Mutations in a helical minibinder against RlpA

An arginine on a loop of the target stands out at this site, surrounded by both acidic and basic side chains of the binder. It belongs to RlpA, an endolytic peptidoglycan transglycosylase from Pseudomonadota.

Target sequence: MATHRVLLWGVLMPALWLAGCATRAPVPVPAVPPAAERTDPREIERGIGSWYGDGFQGRKTASGETFDPNALTAAHRTLPFGTLVRVRNPANGQEVVVRINDRGPHIGGRVIDLSRAAATRIGLLRAGVAPVILLRD

Starting binder, 68 residues: SEAEARAEQLRILRRELRDRQRALEVLESEYRHGLLRPGRYRDAAHEIRFLRIHIEDFRERLREAEAA

The binder's first helix faces that arginine, Arg110, while its second runs across the target's aromatic Trp51, Tyr52 and Phe56. All structures and binding effects described here are predicted by computation, and none has been measured. Each mutant is made from the current lead, initially the starting binder, and compared with it.

1. Binder Arg49, on the second helix, sits near the like charge of target Arg59. What does R49E do? The mutant scores above the starting design and becomes the current lead. Glu49 forms a salt bridge with Arg59, so the gain probably comes from turning a repulsion into an attraction.

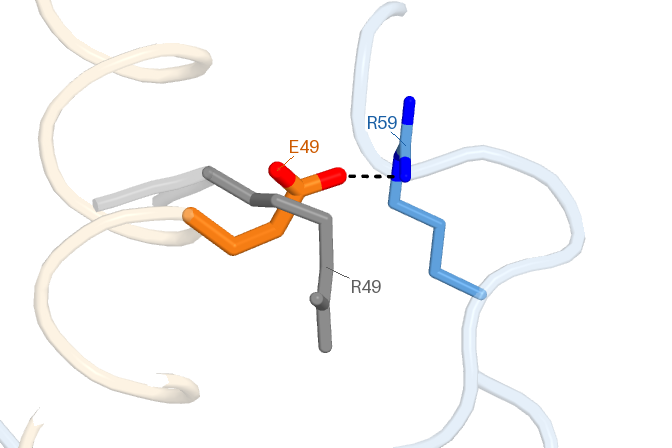
R49E beside target Arg59, with the old side chain in gray, the new one in orange and the target in blue. Dashes in these pictures mark polar contacts in a single prediction; the text follows the consensus of the predictions, so the two can differ.

2. Binder His46 rests on target Thr61 and Ala62 and hydrogen-bonds to Asp102, while binder His54 lies against Phe56 and bonds to Asp113. How do H46F and H54R fare together? They score far below the current lead, and no reliable binding pose emerges. Phenylalanine cannot keep the bond to Asp102, a possible cause, but neither mutation is tested alone.

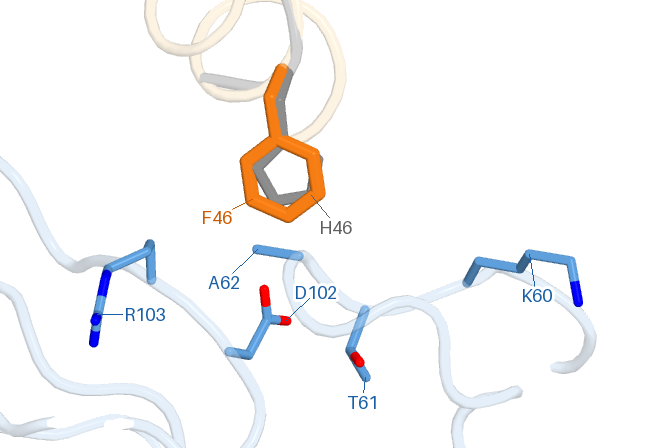
H46F overlaid on the earlier pose, near target Thr61, Ala62 and Asp102.

3. Binder Asp57 hydrogen-bonds to the target backbone at Gly53, and binder Arg61 does so at Trp51 and Gly128 while leaning on Trp51. What follows from D57T with R61Y? The mutant underperforms badly in silico and cannot be placed with confidence. Changing the reach of both side chains may disrupt those bonds, though either mutation could be responsible.

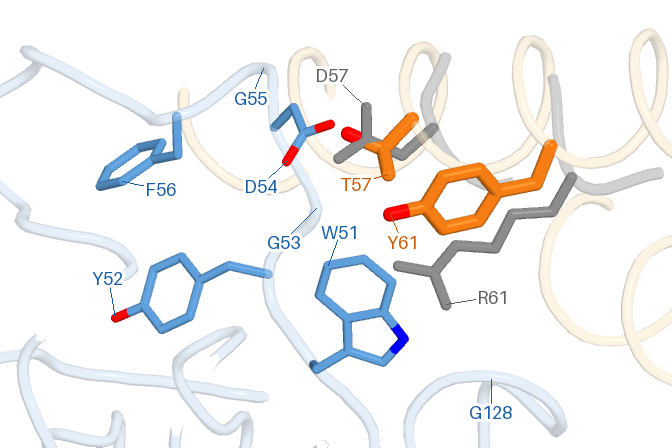
D57T and R61Y with target Trp51, Gly53 and Gly128.

4. Binder Phe58 lies against target Val129. How does F58D compare with the current lead? It scores far below, with no dependable pose. A small charged group is a poor partner for valine, so the loss of hydrophobic contact is the likely cause.

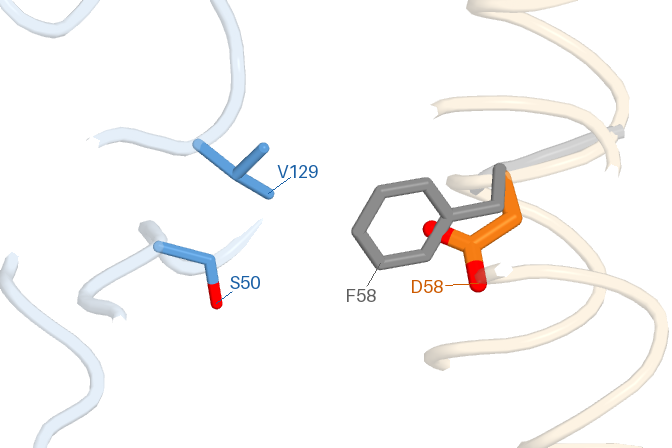
F58D overlaid on the earlier pose, beside target Ser50 and Val129.

5. Binder Glu47 touches target His106, and binder His54 meets Phe56 and Asp113. What happens with E47D and H54L? This pair falls far below the current lead, and its placement is uncertain. Leucine offers Asp113 no polar partner, which may matter, although the shorter acid at position 47 could also contribute.

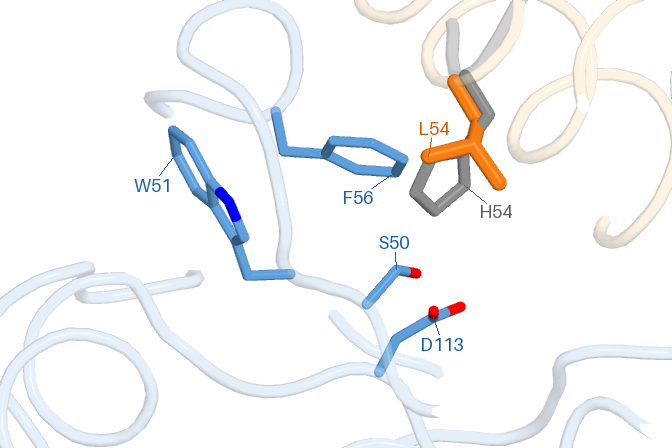
H54L overlaid on the earlier pose, near target Phe56 and Asp113.

6. Binder Leu51 grazes target Ile107, while binder Arg61 bonds to the backbone of Trp51 and Gly128. Where do L51M and R61V leave the design? It scores far below the current lead, without a trustworthy pose. Valine cannot make those bonds and is a poor helix former, but its effect cannot be separated from methionine's.

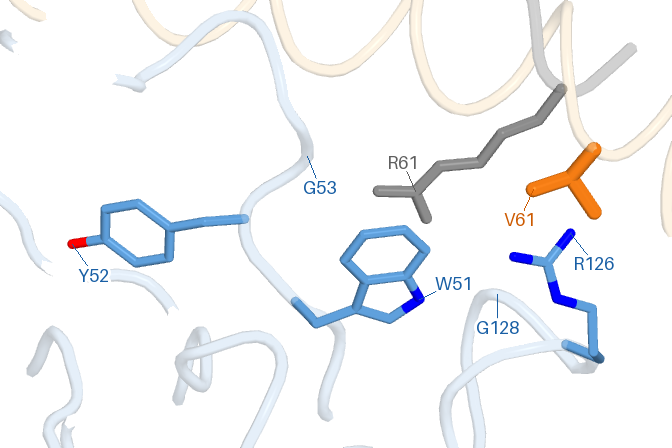
R61V with target Trp51, Arg126 and Gly128.

7. On the first helix, binder Asp19 forms a salt bridge with target Arg110, and binder Arg20 rests on Ile107 near that same positive charge. What is the effect of D19L with R20I? The mutant underperforms by a wide margin in silico, and no convincing complex is predicted. Losing the bridge and arginine's long reach may outweigh any relief from repulsion.

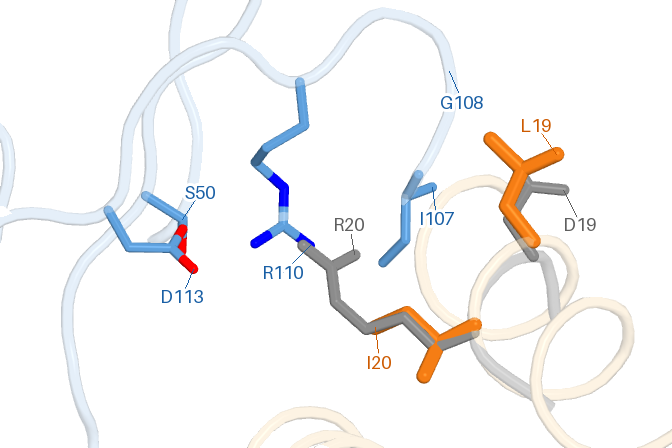
D19L and R20I with target Ile107 and Arg110.

8. Binder Glu47 lies against target His106, whereas binder Ala65 has no lasting contact with the target. How do E47A and A65V perform? They outperform the current lead in silico, and both are carried forward. Ala47 still touches His106, now joined by binder Phe50 and Leu51, although His54 loses its bond to target Asp113. Val65 gains no consistent contact. A smaller residue at 47 may let the helix settle against His106, but the pair shares the credit.

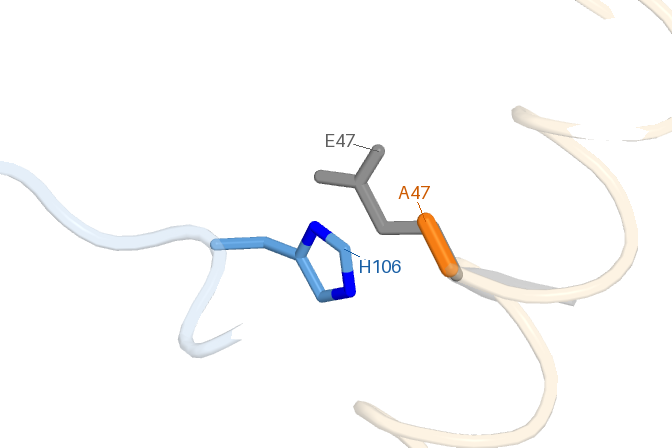
E47A beside target His106.

9. Binder His54 now touches only target Phe56, and binder Arg61 still bonds to the backbone of Trp51 and Gly128. What comes of H54R with R61L? The mutant scores far above the current lead and replaces it. Arg54 keeps the Phe56 contact, forms a salt bridge with Asp113, and hydrogen-bonds to Ser50 and the Trp51 backbone. Leu61 merely brushes Gly128. Elsewhere, binder Gln9 gains a bond to the Ala127 backbone, and binder Phe50 reaches Gly104 and Pro105. Arginine's polar network plausibly drives the gain, though it is not isolated. In hindsight, mutant 2 probably suffers from H46F or from the different surroundings of its Arg54.

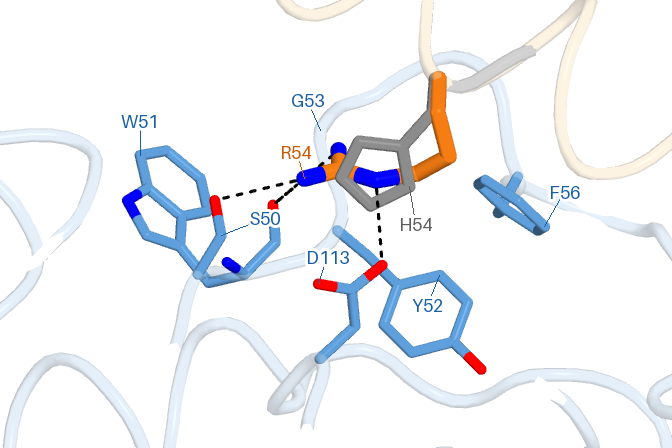
H54R with target Ser50, Trp51, Phe56 and Asp113, the old binder overlaid on the new pose.

10. Binder Gln9 hydrogen-bonds to the backbone of target Arg126 and Ala127, while binder Glu16 pairs with Arg110 and touches Val129. How does the design respond to Q9L and E16A? It drops far below the current lead and has no reliable pose. Neither new side chain can make polar contacts, so the first helix probably loses anchorage.

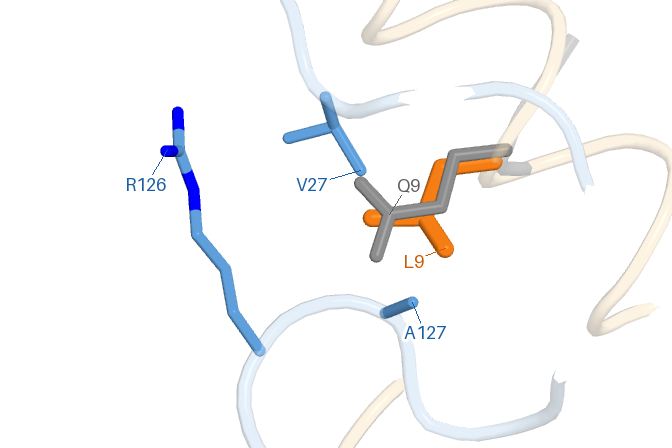
Q9L overlaid on the earlier pose, near target Arg126 and Ala127.

11. What about Q9I alone, which changes the binder glutamine bonded to target Arg126 and Ala127? This mutant underperforms severely in silico, its position on the target unresolved. The single mutation shows that position 9 matters in itself, most likely because isoleucine lacks the amide that bonds to the target backbone.

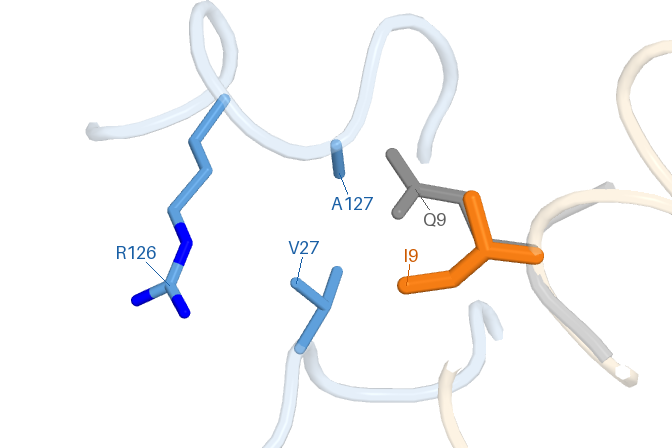
Q9I overlaid on the earlier pose, near target Arg126 and Ala127.

12. Binder Leu13 lightly touches target Ala127 and Gly128, and binder Asp19 pairs with Arg110. What do L13F and D19V bring? The mutant scores below the current lead. Phe13 settles on Gly128 and Val19 on Ile107, but the salt bridge is gone, as is the bond from binder Gln9 to Ala127. The new nonpolar contacts apparently do not repay those losses.

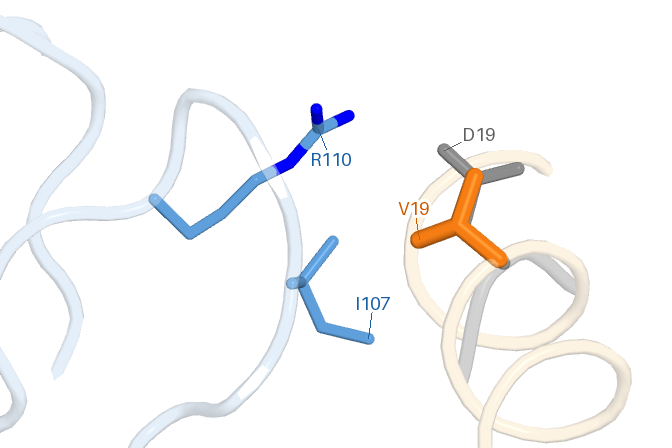
D19V with target Ile107 and Arg110.

13. Binder Asp19 both rests against target Arg110 and pairs with its charge. How does D19W fare by itself? It underperforms the current lead in silico. Trp19 still lies against Arg110 but cannot form a salt bridge, suggesting that charge is worth more here than a broad aromatic surface.

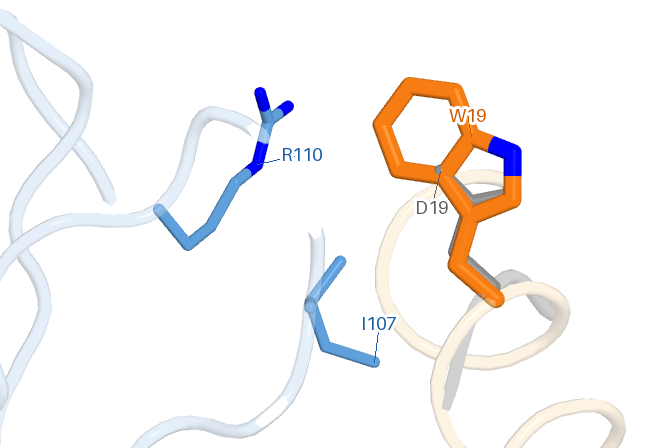
D19W with target Ile107 and Arg110.

14. Binder Arg20 contacts target Ile107 and sits close to the like charge of Arg110. What does R20S do? The result is far below the current lead, with no credible pose. Serine removes the repulsion but is probably too short to cover Ile107, so a nearby like charge is not sufficient reason to trim a side chain.

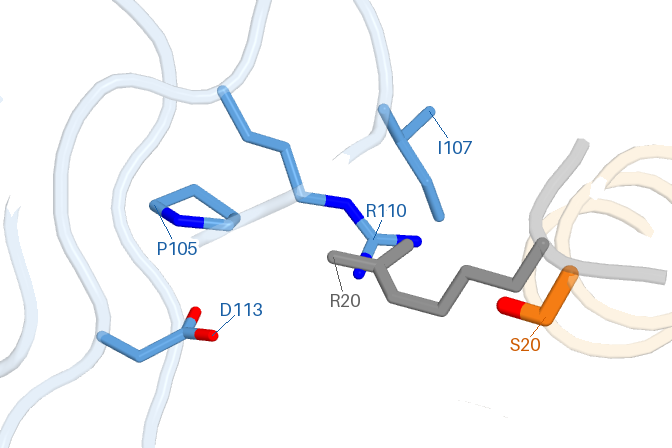
R20S with target Pro105, Ile107 and Arg110.

15. Binder Glu16 pairs with target Arg110 and touches Val129, and binder Glu49 pairs with Arg59. How do E16F and E49W compare? Together they score far below the current lead, and the binder cannot be confidently positioned. Each helix gives up a salt bridge for a bulky ring, and either exchange could explain the drop.

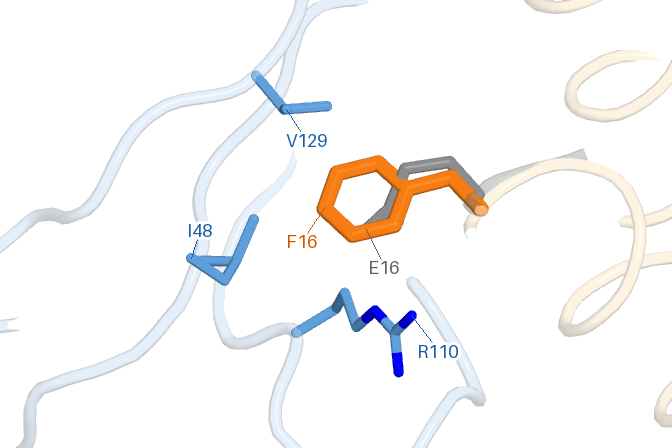
E16F overlaid on the earlier pose, near target Ile48, Arg110 and Val129.

16. Binder Arg20 rests on target Ile107, and binder Phe50 fills a pocket lined by Tyr52, Phe56, Ala75, Gly104, Pro105, His106 and Asp113. What results from R20G with F50Y? The mutant underperforms heavily in silico. Tyr50 keeps the pocket contacts and adds a hydrogen bond to Asp113, while Gly20 hardly reaches Ile107. Binder Ile12 and Leu13 replace Glu16 against target Val129, Gln9 loses its bond to Arg126, and binder Arg54 now lies near Arg110. Glycine may unsettle the first helix, though burying tyrosine's hydroxyl could also carry a cost.

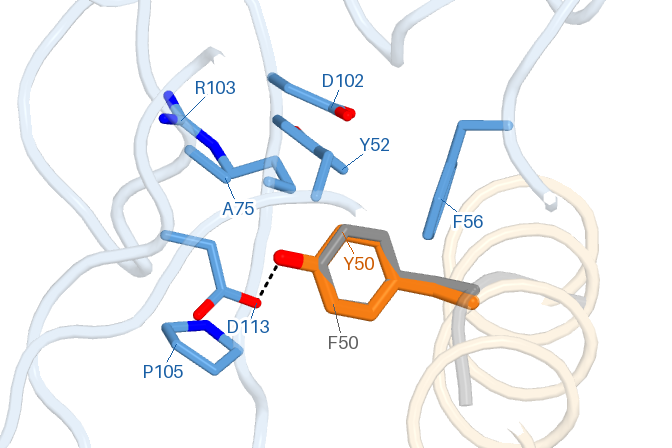
F50Y among target Tyr52, Phe56, Ala75, Pro105 and Asp113.

17. Binder Ile53 lies against target Gly55, Phe56 and Arg59, while binder Leu61 skims Gly128. Where do I53W and L61I place the mutant? It scores far below the current lead and yields no dependable pose. Tryptophan may be too large for the space isoleucine occupies, but a contribution from position 61 cannot be excluded.

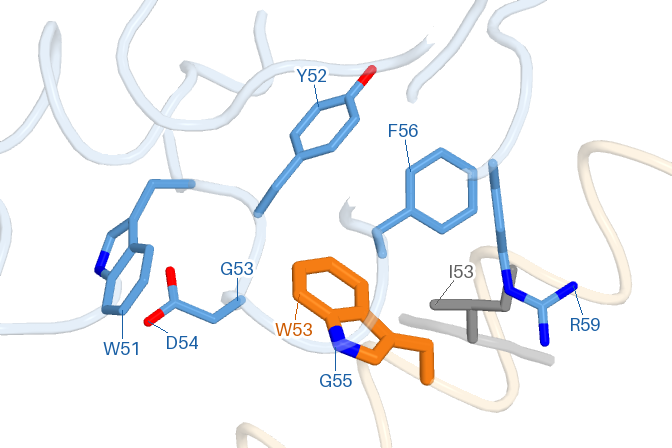
I53W with target Gly55, Phe56 and Arg59.

18. Binder Asp19 rests on and pairs with target Arg110, and binder Leu51 contacts His106 and Ile107. What happens with D19E and L51H? In silico, the pair greatly underperforms the current lead. Glu19 keeps the salt bridge without the close packing, His51 touches only His106, and binder Gln9 loses its bond to Ala127. Poorer hydrophobic cover of Ile107 or an overlong acid could account for this, although such modest contact changes do not fully explain so large a drop.

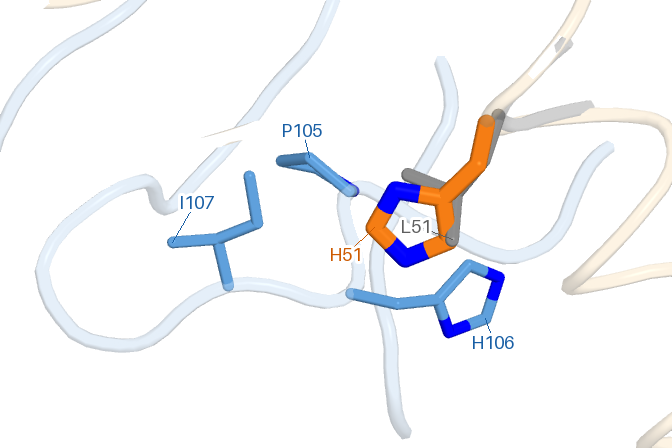
L51H with target Pro105, His106 and Ile107.

The best design overall is mutant 9, which carries E47A, R49E, H54R, R61L and A65V. It scores far above the starting binder, and its interface is predicted with confidence.

Final sequence: SEAEARAEQLRILRRELRDRQRALEVLESEYRHGLLRPGRYRDAAHAIEFLRIRIEDFRELLREVEAA

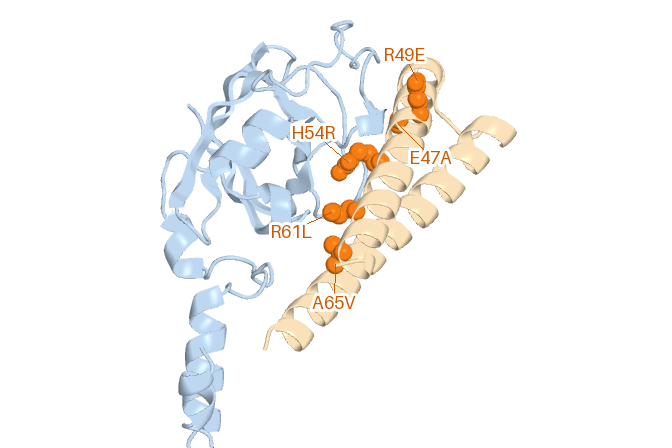
The final complex, with the target in pale blue, the binder in pale orange and side chains that differ from the start as orange spheres.

Against this target, the predictions favor a second helix with a hydrophobic center: Phe50 in the pocket by target Tyr52 and Phe56, Leu51 on His106 and Ile107, Ile53 on Phe56, and Phe58 on Val129. Around it they favor matched polar groups, with binder Arg54 reaching Asp113, Ser50 and Trp51, Glu49 facing Arg59, His46 bonding to Asp102, and Asp57 to the Gly53 backbone. Alanine suits position 47 and leucine is accepted at 61. On the first helix, the preferred residues are Gln9 for the target backbone at Arg126 and Ala127, Glu16 and Asp19 for Arg110, and the long Arg20 for Ile107.

The evidence is clearest at binder positions 9, 19, 20, 49 and 58, where mutations are tested singly; the rest depends on pairs and modelled contacts. For predicted binding, the changes to avoid are trading the first helix's polar anchors for hydrophobic side chains, cutting back Arg20, putting an acid against target Val129, and facing target Arg59 with another positive charge.